User: The target is a PAS domain-containing protein from Eubacteriales; the sequence may be one domain of it. The binder is a 67-residue minibinder.
Target sequence: MNDRLFCQIIDFFPYPIAIFTPQYNITLVNRAFETEIRRYALDPGNEAIRILLYKITDMQLATGVTRVFAGDTFFLEDLKNPFAMFSGITKQSATQPDRFHKAVIFPLSADNKRITHGVIVFMP
Starting binder: ESFFSLLFRFFLADDDDDDDDELEEGFLSLGFSSETIREAFSRRKIALETGSPEAAESLISFLLRAQ

Expert: The structures are computed, and every shift in binding is a prediction, not a measurement. The starting binder is the first incumbent.

User: Step 1 is F4N + A56G, with position 4 in the binder's helix 1 and position 56 in helix 4. Would this pair likely compromise the binder's hold on the target?

Expert: Yes, by a large predicted margin. In the incumbent, F4 packs against the target's F13, Y15, V104, F106 and M123, while A56 rests on the target's I9. Neither N4 nor G56 can be placed reliably in the model. A small polar side chain probably suits that greasy, aromatic surroundings poorly, though the pair leaves each share of the loss unknown.

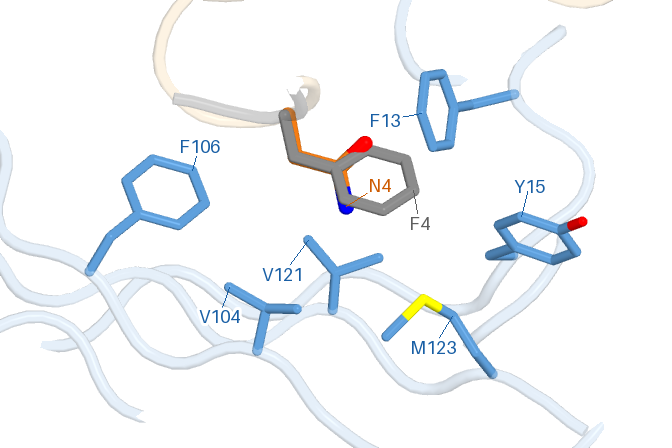
Close-up of F4N laid onto the earlier design's pose, with the old side chain gray, the new one orange and the target's F13, Y15, V104, F106, V121 and M123 blue. Here and below, any dashes link polar atoms that lie close in one sampled model; the description keeps to bonds found in a majority of the models.

User: The starting design remains the incumbent, then. Step 2 is R44K, in helix 3. Keep it or drop it?

Expert: Either way; predicted binding hardly shifts, so the incumbent stays. R44 packs on the target's L5, and K44 does the same. Elsewhere, the binder's A56 picks up a contact with the target's Q8. Both side chains are long and positively charged, which may be why the replacement is tolerated.

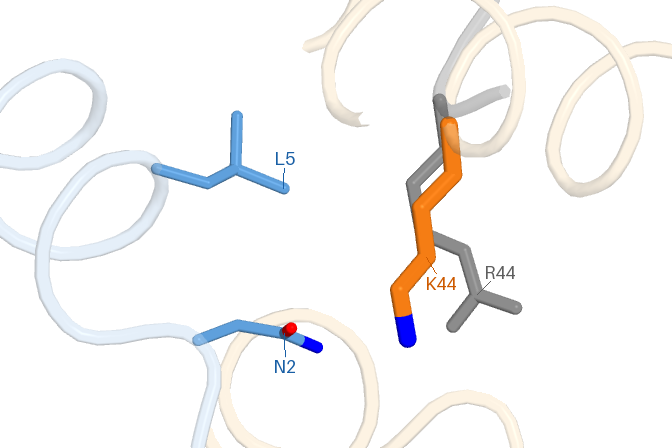
Close-up of R44K beside the target's N2 and L5.

User: Step 3 returns to helix 1 with F4Y alone. How does it compare with the incumbent?

Expert: It is predicted to fall far short. F4 has the same five target neighbours as before: F13, Y15, V104, F106 and M123. Y4 keeps the aromatic ring but has no dependable position in the model. The added hydroxyl is the only chemical difference, so this site probably has little tolerance for even one polar group.

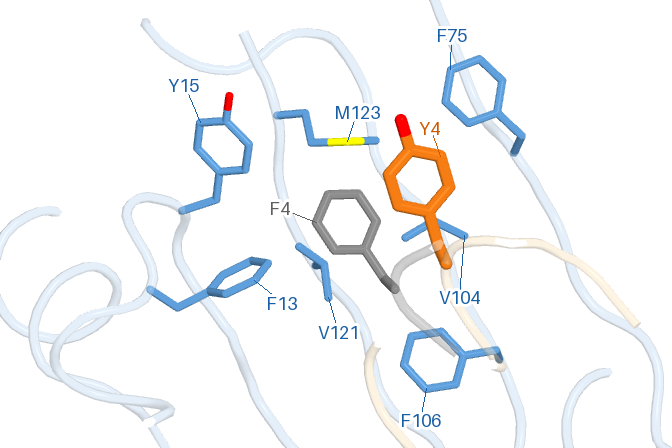
Close-up of F4Y with the target's F13, Y15, F75, V104, F106, V121 and M123.

User: Step 4 pairs L48F in helix 3 with E57D in helix 4. I'm tempted to leave it off the panel. Would I miss a better binder?

Expert: No, leave it off; binding is predicted to decline sharply. The incumbent's L48 packs on the target's M1, N2 and L5, and its E57 lies against the target's F12. The model settles neither F48 nor D57. F48 is bulkier and D57 shorter, so either change of size could upset the fit, and the pair can't say which does.

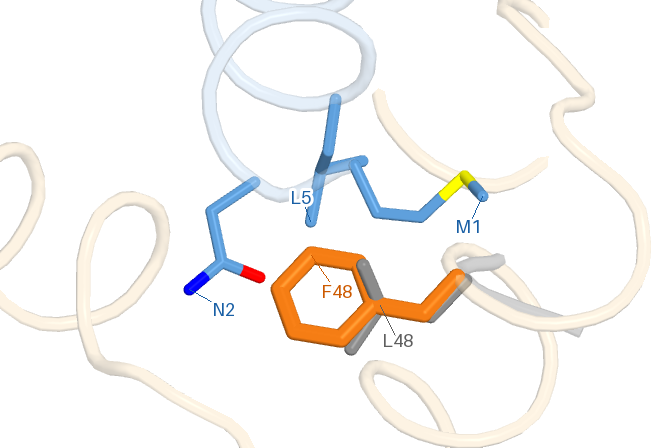
Close-up of L48F laid onto the earlier design's pose, near the target's M1, N2 and L5.

User: Step 5 is L12E + S61R, one replacement in helix 1 and one in helix 4. Does the hold likely suffer?

Expert: It does, with a plain predicted loss. L12 packs on the target's F6 and L108, whereas S61 has no steady target contact to lose. Both new side chains are left without a trustworthy placement. A negative charge at position 12 probably sits badly against two hydrophobic residues, but R61 could contribute to the loss as well.

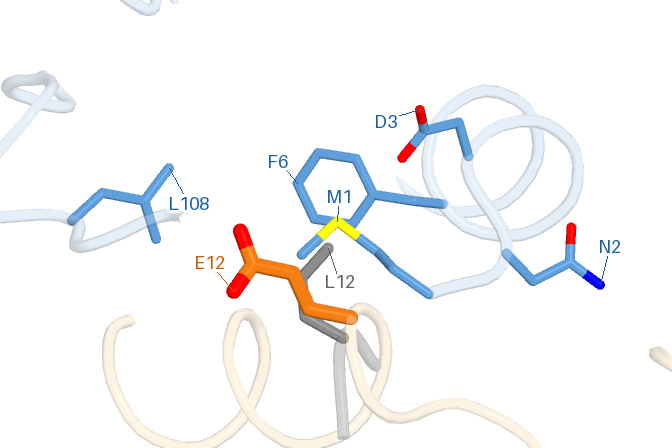
Close-up of L12E with the target's M1, N2, D3, F6 and L108.

User: In step 6, A56T + E57L changes two neighbours in helix 4. Would you keep the variant or drop it?

Expert: Drop it; the predicted loss is large. A56 touches the target's I9 and E57 packs on the target's F12, but the model gives no firm position for T56 or L57. More hydrophobic surface at position 57 doesn't rescue the pair. The contacts don't show which replacement does the harm.

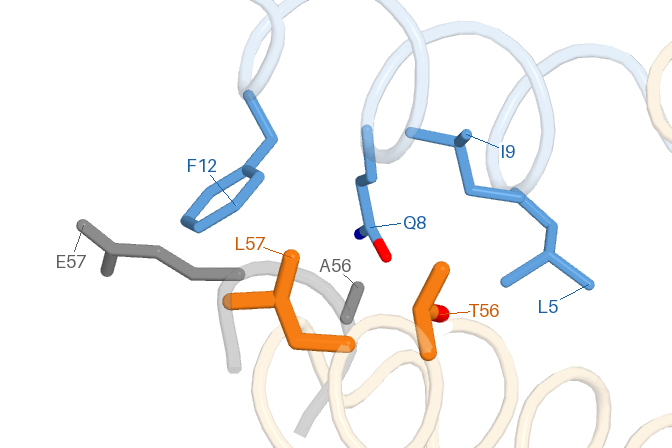
Close-up of A56T and E57L near the target's L5, Q8, I9 and F12.

User: Step 7 is L7M + G51M, in helix 1 and a loop. Evaluate it against the incumbent.

Expert: It is expected to do far worse. L7 packs on the target's F13, and G51 makes a hydrogen bond to the target's Q8 through its own backbone. Neither methionine is modelled with confidence. G51 has no side chain, so M51 may crowd the loop, though M7 could share the blame.

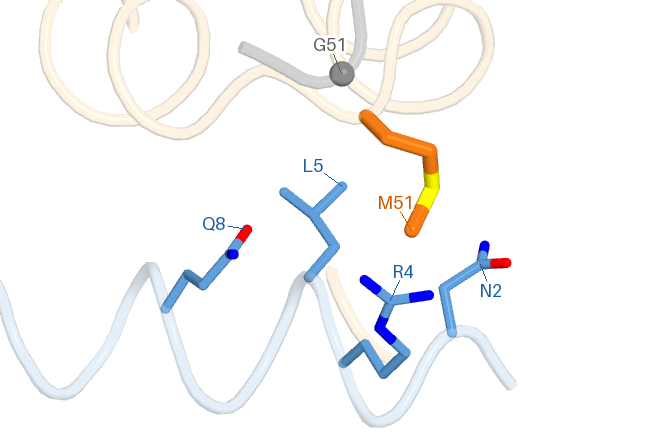
Close-up of G51M with the target's N2, R4, L5 and Q8.

User: Step 8 is F8K + E57L, in helices 1 and 4. If I strike it from the panel, do I lose a better binder?

Expert: No; binding is predicted to drop heavily. F8 packs on the target's F6, I17, F106 and V119, and E57 on the target's F12. K8 and L57 both lack a reliable pose. A charged lysine is probably a poor replacement for a phenylalanine among hydrophobic residues, but L57 is present too, so the loss can't be assigned to K8 alone.

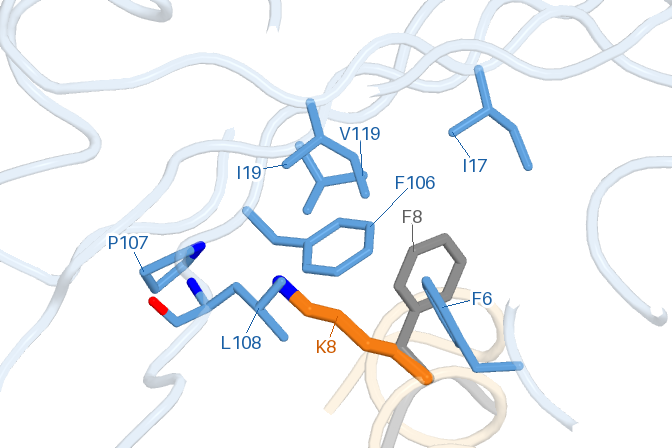
Close-up of F8K laid onto the earlier design's pose, near the target's F6, I17, I19, F106, P107, L108 and V119.

User: Step 9 is F4L + P53I, the second position being in helix 4. Does that weaken the hold?

Expert: Yes, severely, according to the prediction. F4 holds its cluster of F13, Y15, V104, F106 and M123 on the target, and P53 packs on the target's F12. L4 and I53 are both left unresolved. L4 stays hydrophobic but gives up the aromatic ring, which may matter here; I53 clouds the comparison.

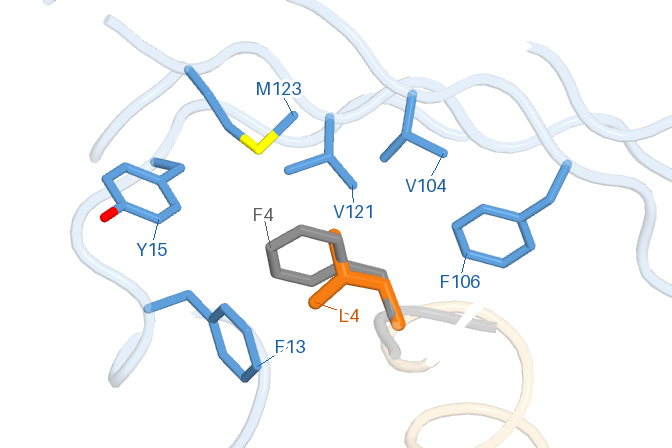
Close-up of F4L with the target's F13, Y15, V104, F106, V121 and M123.

User: For step 10, L48V + L64Y, in helices 3 and 4: keep or drop?

Expert: Drop it; binding is predicted to suffer badly. L48 packs on the target's M1, N2 and L5, and L64 on the target's P14. Neither V48 nor Y64 gets a confident position. V48 is smaller than leucine and may fill less space, but Y64 arrives with it, so neither position gets a verdict of its own.

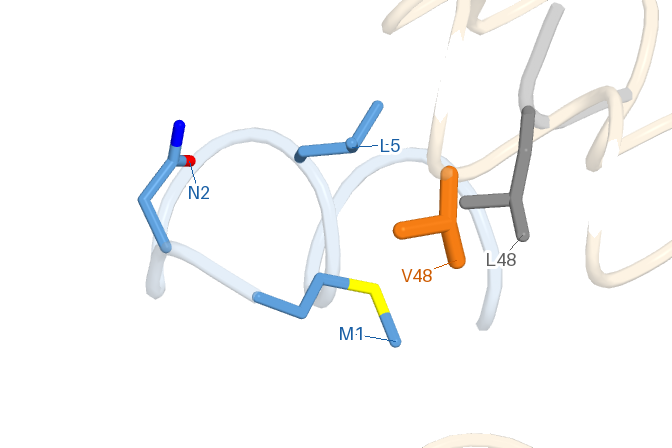
Close-up of L48V beside the target's M1, N2 and L5.

User: Step 11 is E57Q by itself, in helix 4. How does it rate against the incumbent?

Expert: Far below it, by prediction. E57 packs on the target's F12, and Q57 has no clear placement. The two side chains are similar in size, so the missing negative charge is the obvious difference. Still, no listed contact shows a partner for that charge, and the contacts leave the size of the loss unexplained.

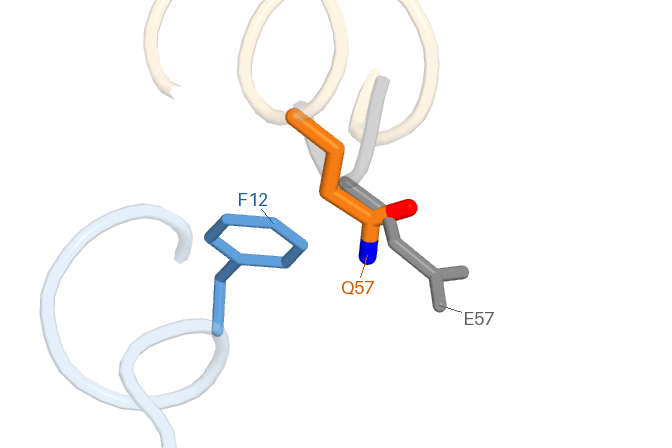
Close-up of E57Q with the target's F12.

User: Step 12 is S5L + F8Y, both in helix 1. Would skipping it cost me a better binder?

Expert: No, skip it; the model expects a steep decline. S5 packs on the target's F106, while F8 reaches the target's F6, I17, F106 and V119. Neither new side chain settles. Y8 brings a polar hydroxyl into hydrophobic company and L5 adds bulk in the same helix; either could be responsible.

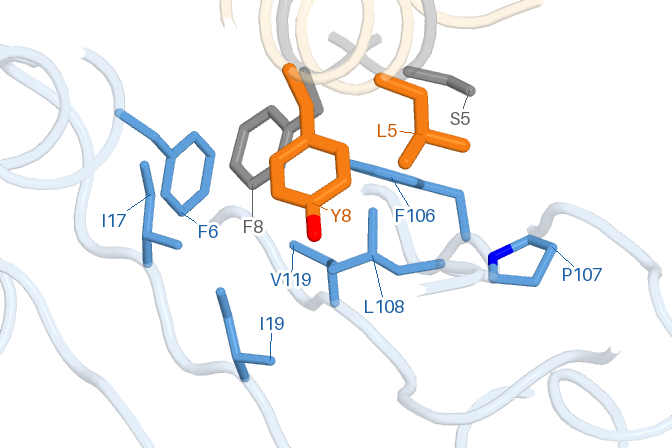
Close-up of S5L and F8Y laid onto the earlier design's pose, near the target's F6, I17, I19, F106, P107, L108 and V119.

User: Step 13 is D14N + P53L, in a loop and helix 4. Is the hold likely to slip?

Expert: Yes, a plain loss is predicted. D14 hydrogen-bonds to the target's N2, and P53 packs on the target's F12. The model is unsure of both N14 and L53. N14 lacks the negative charge of D14, which may weaken its polar contact, but the P53 replacement could matter equally.

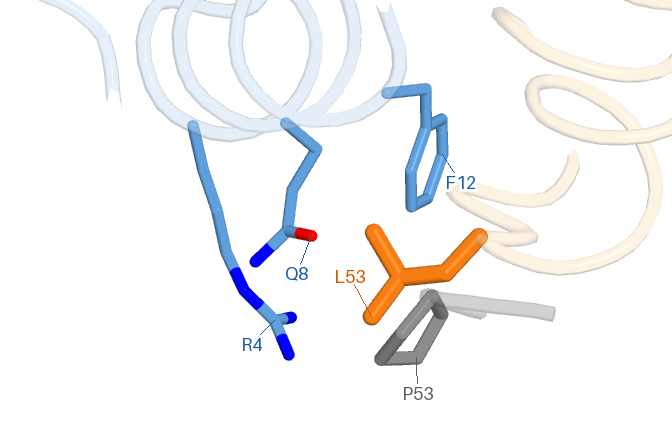
Close-up of P53L with the target's R4, Q8 and F12.

User: Step 14 is F4H + L59A, in helices 1 and 4. Keep it or drop it?

Expert: Drop it, since binding is predicted to be much weaker. F4 packs on the target's F13, Y15, V104, F106 and M123, and L59 on the target's I9. H4 and A59 both go without a firm pose. Histidine has a ring but a more polar one, probably a mismatch here. A59 also trims a hydrophobic side chain, so the pair shares the loss.

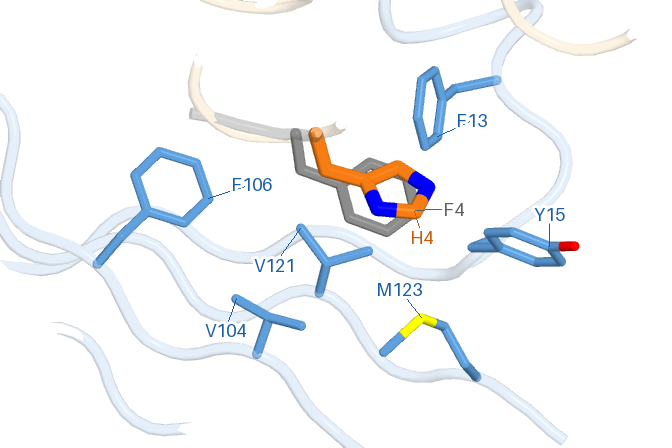
Close-up of F4H laid onto the earlier design's pose, near the target's F13, Y15, V104, F106, V121 and M123.

User: Step 15 is S2N + A56S, in the loop before helix 1 and in helix 4. Evaluate it against the incumbent.

Expert: It is predicted to outperform it, so N2 and S56 carry forward in a new incumbent. N2 packs on the target's F75, as S2 did. A56 touched only the target's I9; S56 hydrogen-bonds to the target's Q8 and packs on Q8, I9 and F12. The binder's S52 backbone also bonds to Q8, P53 packs on it, and F11 gains the target's F6. L7's contact with F13 and R44's with L5 fall away. The small polar S56 probably suits Q8, though N2 may contribute.

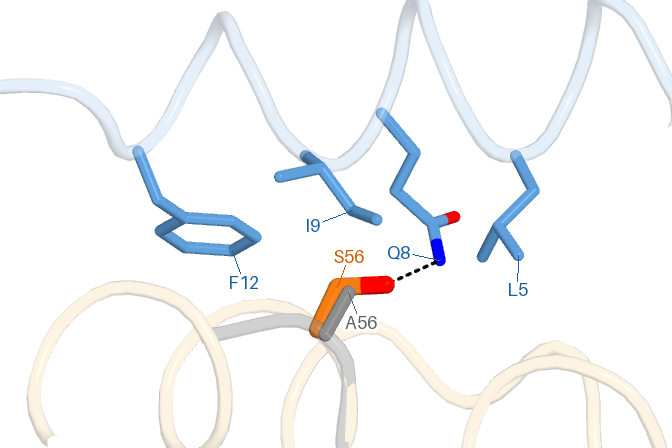
Close-up of A56S with the target's L5, Q8, I9 and F12.

User: Step 16 changes both of those positions again: N2M + S56L. Would I miss something better by dropping it?

Expert: No; a large loss is predicted. N2 packs on the target's F75, and S56 has its hydrogen bond to Q8 plus packing on Q8, I9 and F12. The model places neither M2 nor L56 securely. L56 cannot make a side-chain hydrogen bond, which probably hurts beside Q8, but M2's share is unknown.

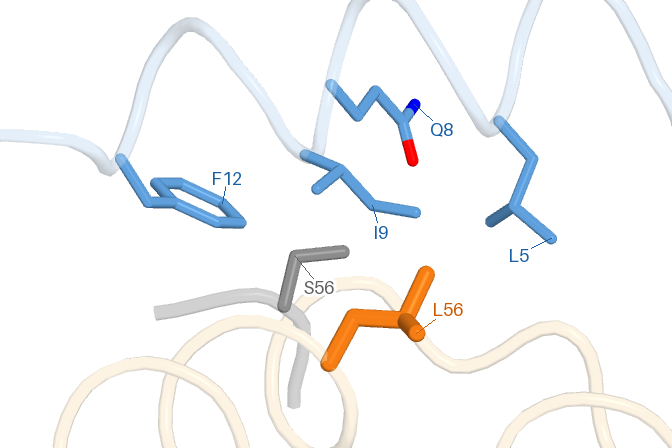
Close-up of S56L near the target's L5, Q8, I9 and F12.

User: Step 17 is L7I + L48M, in helices 1 and 3, on the incumbent with N2 and S56. Does it compromise the hold?

Expert: Yes, with a plain predicted loss, even though both new side chains are well placed. L7 only grazes the target's F13, while I7 packs on it. M48 stays on the target's L5, as L48 did, and F8 gains the target's I10. Around the target's Q8, however, the S52 backbone hydrogen bond and the packing of P53 and S56 disappear. That thinning may outweigh the gains.

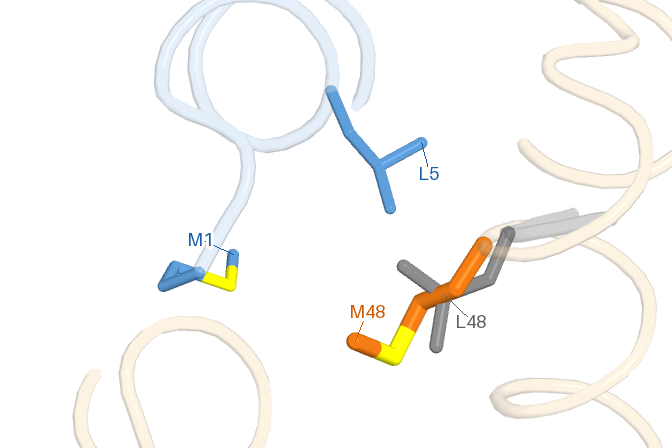
Close-up of L48M with the target's M1 and L5.

User: Step 18 is L64F alone, in helix 4. Keep it or drop it?

Expert: Keep it; binding is predicted to improve, and F64 joins N2 and S56 in the incumbent. L64 packs on the target's F13 and P14, and F64 holds both while adding Y15. L7 packs on F13 again, and F8 adds the target's I19 and L108. S56 loses its packing on Q8. The larger aromatic side chain probably offers more surface to this aromatic patch.

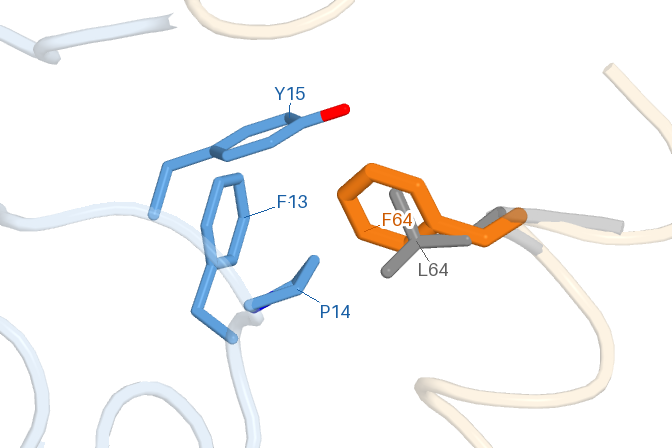
Close-up of L64F with the target's F13, P14 and Y15.

User: Step 19 is A47V + I60V, in helices 3 and 4. How does it compare with the incumbent?

Expert: It is predicted to bind better, so V47 and V60 are carried forward too. A47 barely reaches the target's L5, whereas V47 packs on it. V60 keeps I60's contacts with the target's I9, F12 and F13. In exchange, L48 lets go of L5 and P53 of F12. V47's extra hydrophobic bulk may help, but the pair doesn't isolate it.

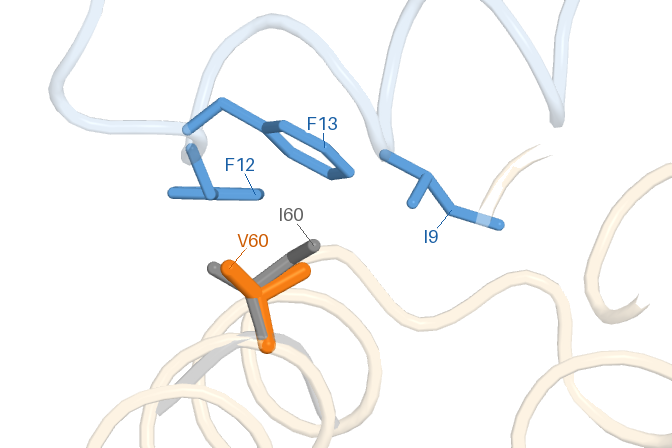
Close-up of I60V with the target's I9, F12 and F13.

User: Which design is the overall best, and what does this target want from a binder?

Expert: The best is this latest incumbent, carrying S2N, A47V, A56S, I60V and L64F. It is predicted to bind far better than the starting design.
Final binder: ENFFSLLFRFFLADDDDDDDDELEEGFLSLGFSSETIREAFSRRKIVLETGSPEASESLVSFLFRAQ

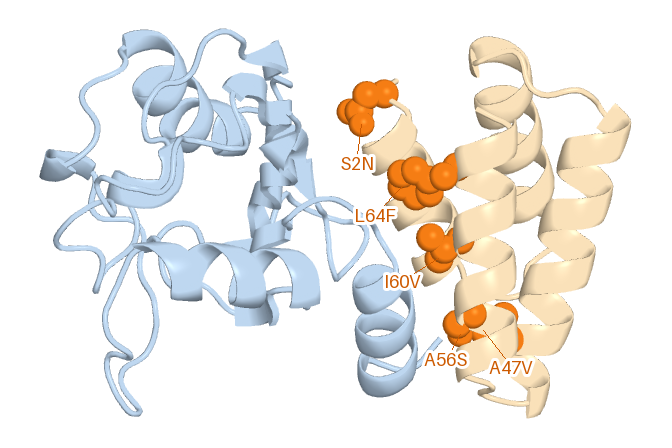
The whole final complex, with the target pale blue, the binder pale orange and the side chains that differ from the start shown as orange spheres.

Expert: The predictions favor a hydrophobic face on helix 1. F4 sits among the target's F13, Y15, V104, F106, V121 and M123, and phenylalanine is the one to keep: tyrosine alone is costly, and N, L and H all lose in pairs. F8 and L12 also look best left hydrophobic, although their polar or charged replacements were never tested alone.

On helix 4, position 64 favors phenylalanine against F13, P14 and Y15, the clearest single gain. Position 56 seems to want a small polar serine near the target's Q8; G, T and L all lose there, but always with a partner. E57 is best kept, since glutamine alone is predicted to be very harmful for reasons the contacts don't reveal. Valine suits positions 47 and 60 as a pair.

Leucine remains the safer choice at 48, where F, V and M each appear in losing pairs, and the same caution covers G51 and P53. Position 44 is more forgiving, accepting lysine for arginine. Above all, the predictions advise against putting polar groups into the F4 pocket, or giving up the contacts around Q8 for a little extra packing elsewhere.